Mutating an antibody Fv against Roundabout 1

The target is Roundabout 1 from Desmophyllum pertusum, possibly a single domain of it: MAVPPQFTETLDRVIKVTYNSVASISCRVFGFPAPTIVWSRGLVSLPQGRTTITNGTLNISNFSPQDSGTYQCKATNKLGYVRALTTLIYAKPGKNQ

The starting Fv (numbered sequentially along each chain, with H: for heavy, L: for light and target residues unprefixed): VH: QVQLVQSGAEVKKPGSSVKVSCKASGYTFTRYSMHWVRQAPGQGLEWIGYINPRNNATEYNQKFKDKATITADESTNTAYMELSSLRSEDTAVYYCARADDGFAYWGQGTLVTVSS VL: DIQMTQSPSTLSASVGDRVTITCSASSSVMLLHWYQQKPGKAPKLLIYTVDFLQSGVPARFSGSGSGTEFTLTISSLQPDDFATYYCHQTDDLPLTFGQGTKVEVK

A model of the two together, with the target as the first chain:
């Protein structure tokens, strides 16, 4: 029995990331057939050479101020799609509230 | 600081072509796509298309695919848009803009006037 | 193509007024931006991704909405705010702008 994609966890709207750390954002989705998960950053390329996507989790190593911005997770199967946004904001160490 | 500087205004006759330049500075040119937007006199904004300078991939609004040709020269950090077979309705201000979350950086605009 | 329709087309207001401009999309969008444009000048980004204030933009500007309906609000109109405002979606190609809303002196 086919099931359209559904988020099983809410994606945080804003994530603060300190300089030179690893940003790790999970897109948790259920569906049958298993949804294909794609991460994108609008019309800007994901950080080349510093991005991995594993089991729906986006990892950005050595996070830099220019990596700040809005990222989209889109999960798709033959029955449809769901999508969510998260905005990564650079935060300097020791100044973050 | 990011800056986009466009070539100067042009007056052209119908049937000719024009090439507008947009020189970028203050950022790594190949990390962001460059977009072109037109605004006819007294009218709103229309998206024409973009180029990704890293690999020269382009996308065009269908309305302009036979009118505009977008190119880029990484060695000079300059994007170009050529308009062909000019007609009076091509009279407009043409802007370049760098994509980010929205278009945060715009050139100053290039007025192209097409008249007999 | 995603069509963006703004309302109203023209709005007369006085300094100090609360101004509200709406933008309707023909299908659901998430990447929605607002620009201000004054005559002879390039558009200026005010709000990106529905409700994030661009650096250097006064706090009296705010954005809201989801799905197909979005709003730009100026909490207390200032003389510098008389201009034309555009919404813009970057969810899907072709990128499309609303037709604009002119805010003018009452």
């Amino acid at each position: 029995m086919a099931v359209p994609p559904q988020f099983t966890e809410t994606l945080d709207r804003v994530i603060k990331v300190t300089y030179n750390s690893v940003a790790s954002i999970s897109c948790r989705v259920f569906g049958f057939p298993a949804p294909t998960i794609v991460w994108s950053r609008g019309l800007v390329s994901l950080p080349q050479g510093r991005t991995t996507i594993t089991n729906g989790t986006l990892n950005i190593s050595n996070f830099s101020p220019q990596d700040s911005g809005t990222y989209q997770c889109k999960a798709t199967n033959k029955l449809g799609y769901v999508r969510a946004l998260t905005t990564l904001i650079y935060a300097k160490p020791g100044k973050n509230q | 600081q990011v800056q986009l500087v466009q070539s100067g205004a042009e007056v052209k006759k119908p049937g000719s072509s024009v090439k507008v330049s947009c020189k970028a500075s203050g950022y790594t040119f190949t990390r962001y796509s460059m977009h072109w937007v037109r605004q006819a006199p007294g009218q709103g904004l229309e998206w024409i298309g973009y180029i990704n300078p890293r690999n020269n991939a382009t996308e065009y609004n269908q309305k302009f695919k036979d009118k505009a040709t977008i190119t880029a020269d990484e060695s000079t950090n300059t994007a170009y848009m050529e308009l062909s077979s000019l007609r009076s309705e091509d009279t407009a201000v043409y802007y370049c803009a760098r994509a980010d979350d929205g278009f945060a950086y715009w050139g100053q605009g290039t007025l192209v006037t097409v008249s007999s | 193509d995603i069509q963006m329709t703004q309302s109203p087309s023209t709005l007369s207001a006085s300094v100090g007024d609360r101004v509200t401009i709406t933008c309707s999309a023909s299908s659901s969008v998430m990447l929605l931006h607002w620009y201000q444009q004054k005559p002879g000048k390039a558009p200026k980004l005010l709000i990106y991704t529905v409700d994030f204030l661009q650096s250097g933009v006064p706090a009296r500007f705010s954005g809201s909405g989801s799905g197909t309906e979005f709003t730009l609000t100026i909490s207390s109109l200032q003389p510098d705010d008389f201009a034309t405002y555009y919404c813009h979606q970057t969810d899907d190609l072709p990128l499309t702008f609303g037709q604009g809303t002119k805010v003018e002196v009452k």

All structures and binding effects here are computed predictions, and none has been measured in an experiment.

1. H:N52L is predicted to make the Fv bind better, so it becomes the running best. Asparagine and leucine both only graze S45 from CDR-H2, which leaves the gain unexplained locally. Elsewhere, H:D101 picks up a salt bridge with R41.

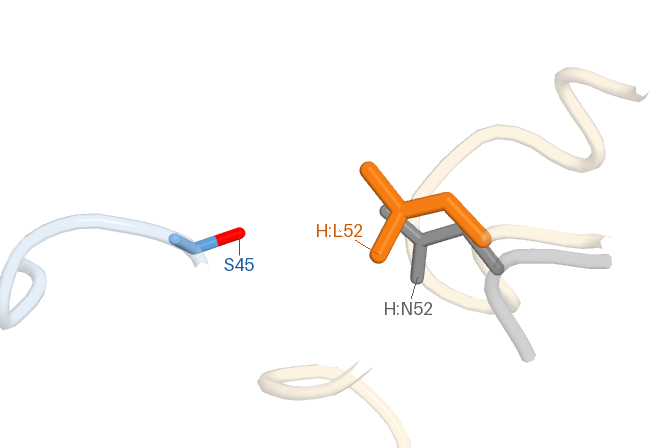
H:N52L beside S45, with the old side chain in gray, the new one in orange and target residues in blue. Here and below, any dashes link polar atoms that lie close in one sampled model; only those that persist from model to model count as bonds in the text.

2. The predicted outcome for H:R31L + H:S33H + H:D101E is a large loss against the running best. Before, H:R31 pairs with D67 despite the nearby positive R41 and R50, H:S33 hydrogen-bonds to the L43 backbone, and H:D101 engages R41 and the T70 backbone. The mutant cannot be placed reliably on the target, so its contacts are unknown and no single mutation can be blamed.

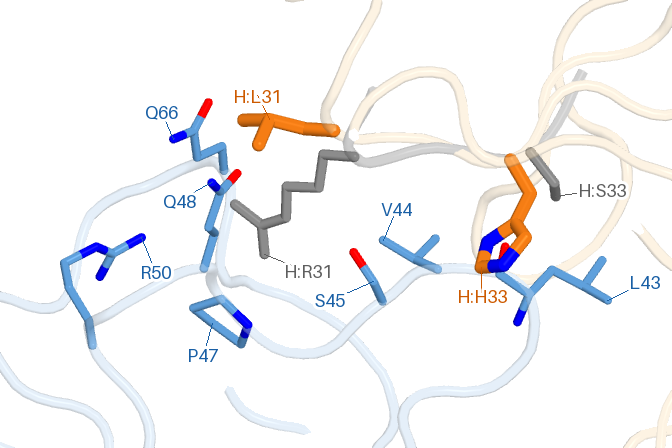
H:R31L and H:S33H, with L43, S45, P47 and R50.

3. With L:L31Y, predicted binding moves neither up nor down, and the running best stays. In CDR-L1, leucine rests against L85, while tyrosine also reaches G42 and T70 and hydrogen-bonds to their backbones. The H:D101 salt bridge with R41 disappears, perhaps cancelling the benefit.

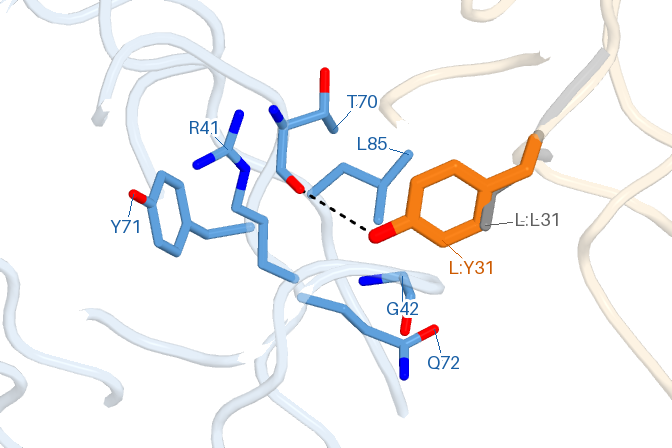
L:L31Y among G42, T70 and L85.

4. H:Y32R + L:F52A makes the modelled binding far worse. In CDR-H1, arginine keeps tyrosine's contact with V44 but brings positive charge close to R41. In CDR-L2, alanine gives up the phenyl ring's packing against R13, V14 and T87. The salt bridges from H:R31 to D67 and H:D100 to R41 also go. Repulsion and lost packing are both plausible causes.

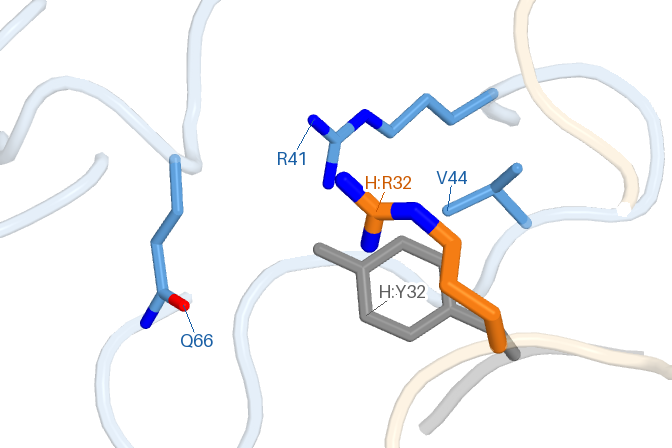
H:Y32R near R41 and V44.

5. For H:Y32V + H:R54N, the computed result is a loss. Valine still touches V44, but the shorter asparagine in CDR-H2 hardly reaches Q48, which arginine both hydrogen-bonds to and lies against. H:A99 leaves L43, and H:D100 and H:D101 lose their salt bridges with R41, so the cost may extend beyond the mutated sites.

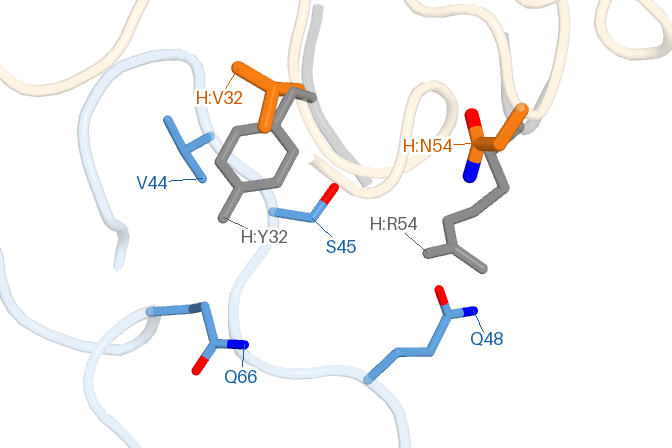
H:R54N and H:Y32V, with V44 and Q48.

6. H:A99K + H:D100W sends predicted binding sharply downward. In the running best, these CDR-H3 residues supply a small side chain against L43 and an acid paired with R41. The mutant has no trustworthy placement, so I can only infer that the added bulk and more positive charge suit this spot poorly.

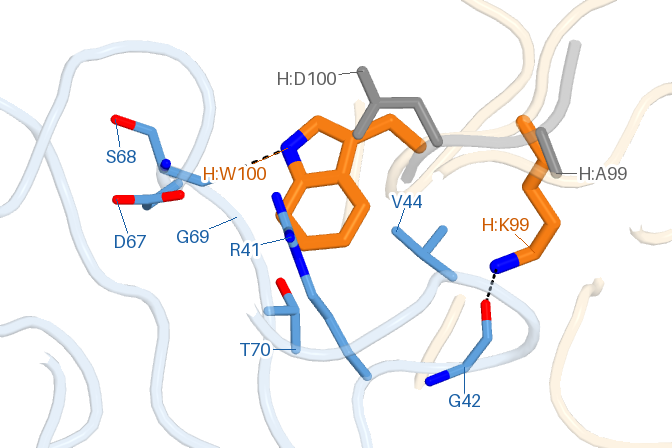
H:D100W and H:A99K near R41, G42 and V44.

7. H:S33G + H:R54I is expected to make the Fv bind worse. Glycine loses serine's hydrogen bond to the L43 backbone, and isoleucine touches Q48 but has no polar group to bond with it. H:Y32 gains a hydrogen bond to the Q66 backbone, while H:A99 and L:T90 leave L43 and H:D101 loses R41. A looser hold on L43 may contribute.

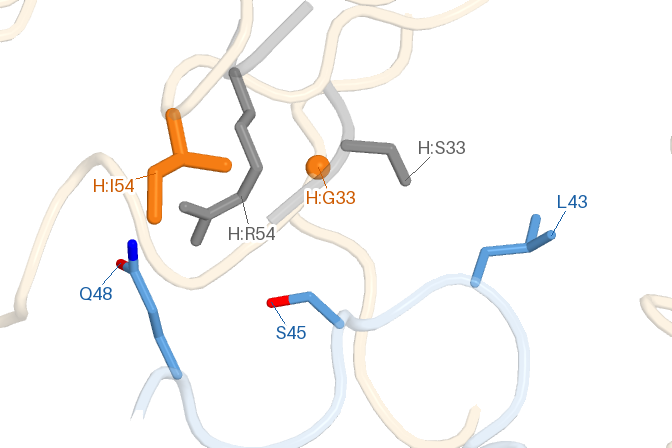
H:R54I and H:S33G, with L43 and Q48.

8. Against the running best, H:Y32N + L:D91N comes out as a predicted loss. H:N32 still meets V44, but neutralizing L:D91 in CDR-L3 reduces its salt bridge with R83 to a glancing contact. H:R31 and H:S33 make new backbone hydrogen bonds to Q66 and L43, respectively, while the salt bridges to D67 and from H:D100 to R41 break. Lost charge pairing is a plausible explanation.

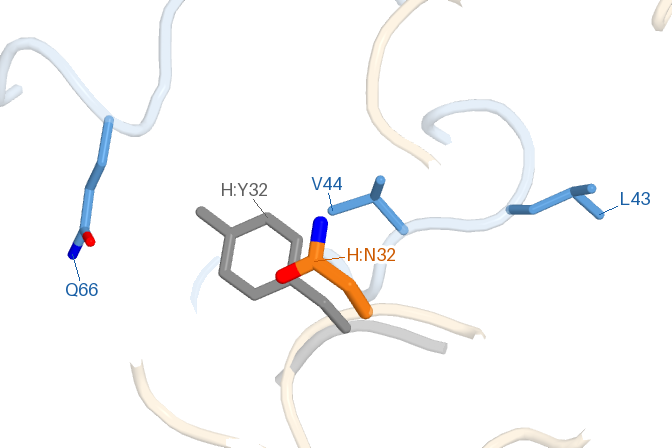
H:Y32N beside L43, V44 and Q66.

9. L:L31Y + L:F52I + L:D92E moves predicted binding upward, giving a new running best. Tyrosine extends from L85 to G42, T70 and Q72, hydrogen-bonding to the G42 backbone. Isoleucine keeps only R13 of the phenylalanine's partners, and neither acid at L:92 makes steady contact. L:T49 gains hydrogen bonds to R13, while H:S33 and H:H35 lose L43 and H:D101 loses R41. Since L:L31Y alone changed little in design 3, the gain probably needs one or both of its companions.

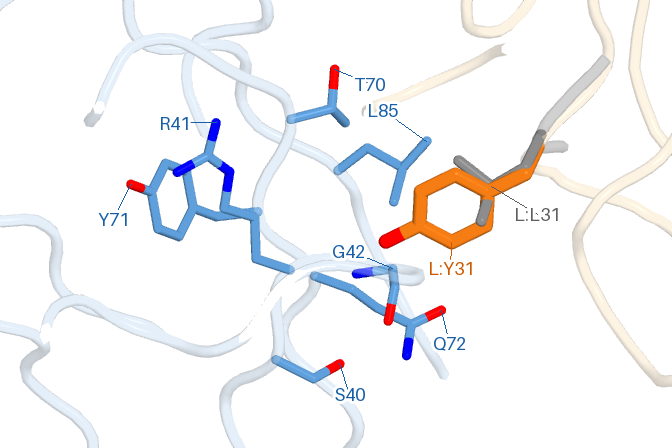
L:L31Y with G42, T70, Q72 and L85.

10. L:S28E + L:Y31H makes the Fv a weaker predicted binder. Glutamate, like serine, only brushes R83 and forms no salt bridge. The smaller histidine keeps L85 but loses G42, T70 and Q72. H:S33 regains its bond to the L43 backbone, yet the shorter reach at L:31 may matter more.

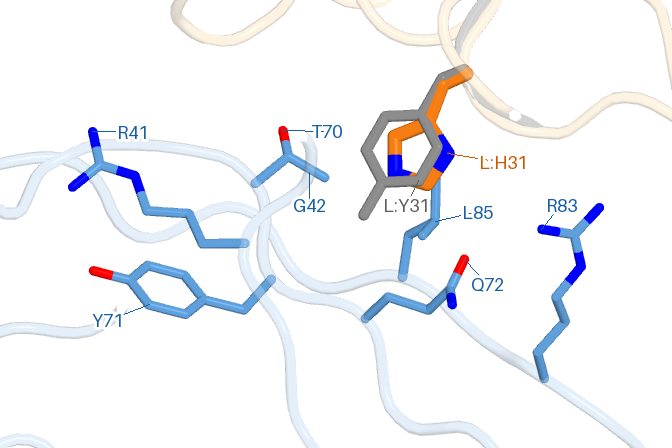
L:Y31H with G42, T70, Q72 and L85.

11. The modelled outcome for H:R54E + H:D101V is a large loss. H:54 makes only marginal contact before and after. Valine still sits against G69 and T70, but cannot reproduce aspartate's hydrogen bonds to the T70 side chain and backbone. H:S33 and L:Y31 gain bonds to the target backbone, while H:A99 and L:T90 leave L43 and L:T49 loses a bond to R13. I suspect the missing polar group at H:101, though it is not tested alone.

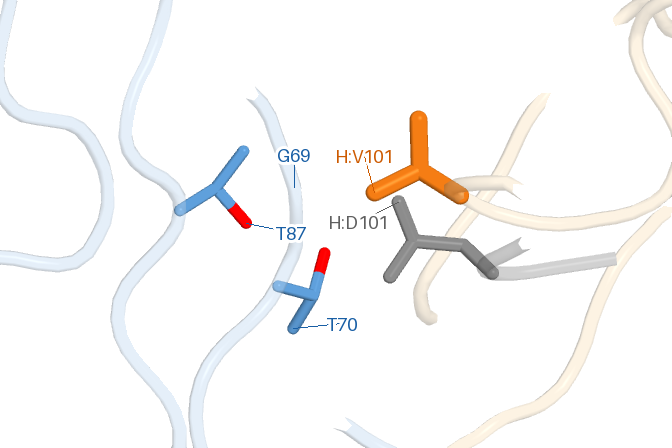
H:D101V beside G69 and T70.

12. With H:Y32T + H:A57K, computed binding goes up, and this becomes the running best. Threonine touches V44 as tyrosine does, and neither alanine nor lysine at H:57 in CDR-H2 holds a steady contact. H:D100 even loses its salt bridge with R41. The contacts do not explain this gain.

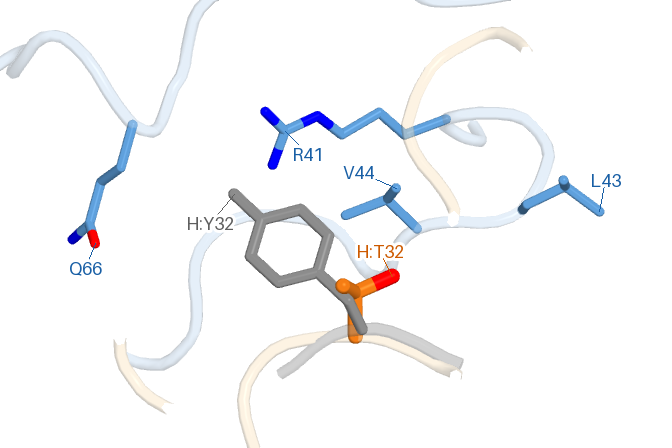
H:Y32T near R41 and V44.

13. L:M30E + L:D51S is predicted to weaken binding. Methionine lies across R83, A84 and L85, whereas glutamate gives up A84 and forms a salt bridge with R83. Serine abandons the L:D51 salt bridge with R13, and L:I52 loses R13 too. H:D101 trades a hydrogen bond to T70 for a salt bridge with R41. The new charge pairs apparently fail to offset these losses.

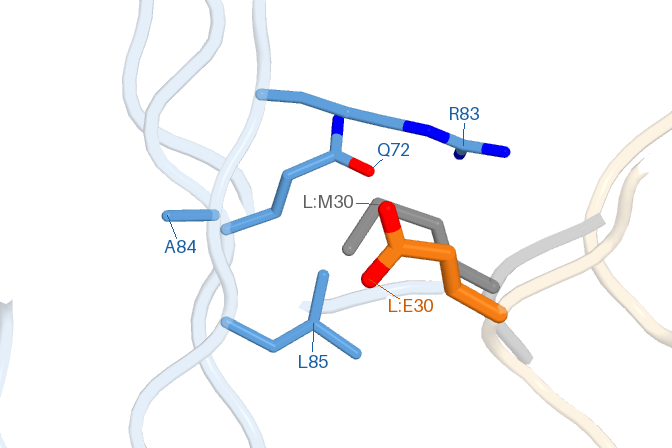
L:M30E against R83, A84 and L85.

14. For L:M30L, the predicted outcome is a wash, so the running best is unchanged. Leucine keeps R83 and L85 and drops A84, suggesting that another hydrophobic side chain of similar size serves about as well.

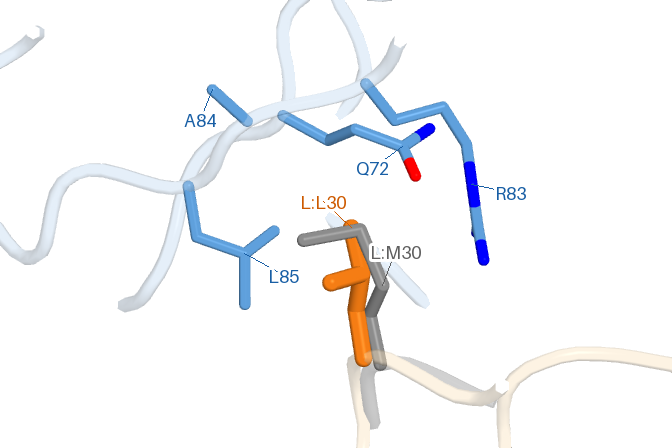
L:M30L against R83, A84 and L85.

15. H:T32Y + L:L95W shifts predicted binding upward and is kept. The restored tyrosine touches V44 as threonine does, and tryptophan in CDR-L3 offers L43 a broader hydrophobic face than leucine. H:Y50 joins in at L43 as H:A99 leaves, H:R31 moves from Q66 to V44 and the S45 backbone, and L:Y31 loses its packing against G42. Better burial of L43 is plausible, but neither mutation is isolated.

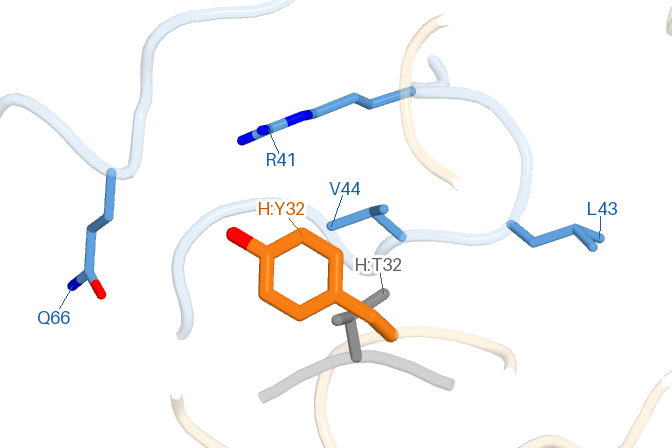
H:T32Y with R41, L43 and V44.

Design 15 is the best overall, with a confidently modelled interface and far better predicted binding than the start. It carries H:N52L + H:A57K + L:L31Y + L:F52I + L:D92E + L:L95W.

Its sequence: VH: QVQLVQSGAEVKKPGSSVKVSCKASGYTFTRYSMHWVRQAPGQGLEWIGYILPRNNKTEYNQKFKDKATITADESTNTAYMELSSLRSEDTAVYYCARADDGFAYWGQGTLVTVSS VL: DIQMTQSPSTLSASVGDRVTITCSASSSVMYLHWYQQKPGKAPKLLIYTVDILQSGVPARFSGSGSGTEFTLTISSLQPDDFATYYCHQTDELPWTFGQGTKVEVK

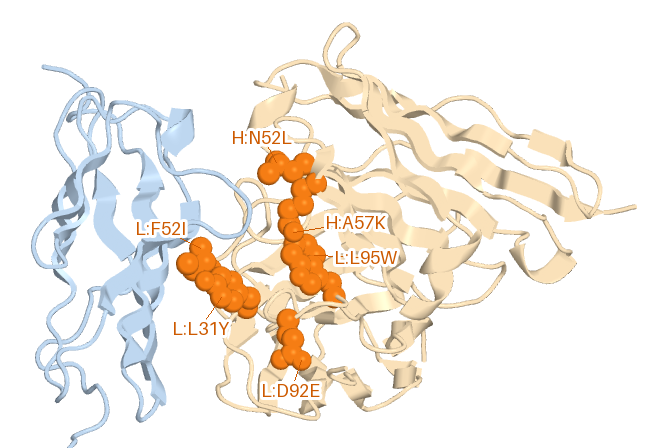
The final complex, with the target in pale blue, the binder in pale orange and side chains that differ from the start as orange spheres.

The predictions favor acids facing the target's arginines: L:D51 at R13, L:D91 at R83 and, less consistently, H:D100 at R41. They also favor keeping H:D101 hydrogen-bonded to T70 and L:T49 to R13. Hydrophobic cover comes from L:W95 and H:Y50 at L43, methionine or leucine at L:30 and tyrosine at L:31 around L85, and L:I52 and L:Y48 at T87. At H:32, tyrosine and threonine both serve against V44.

The models argue against adding bulk and positive charge at H:99 and H:100, putting arginine at H:32 beside R41, shrinking L:52 to alanine, replacing H:R54 or removing the interface acids. Each of those cautions rests on combined mutations, so treat it as an inference.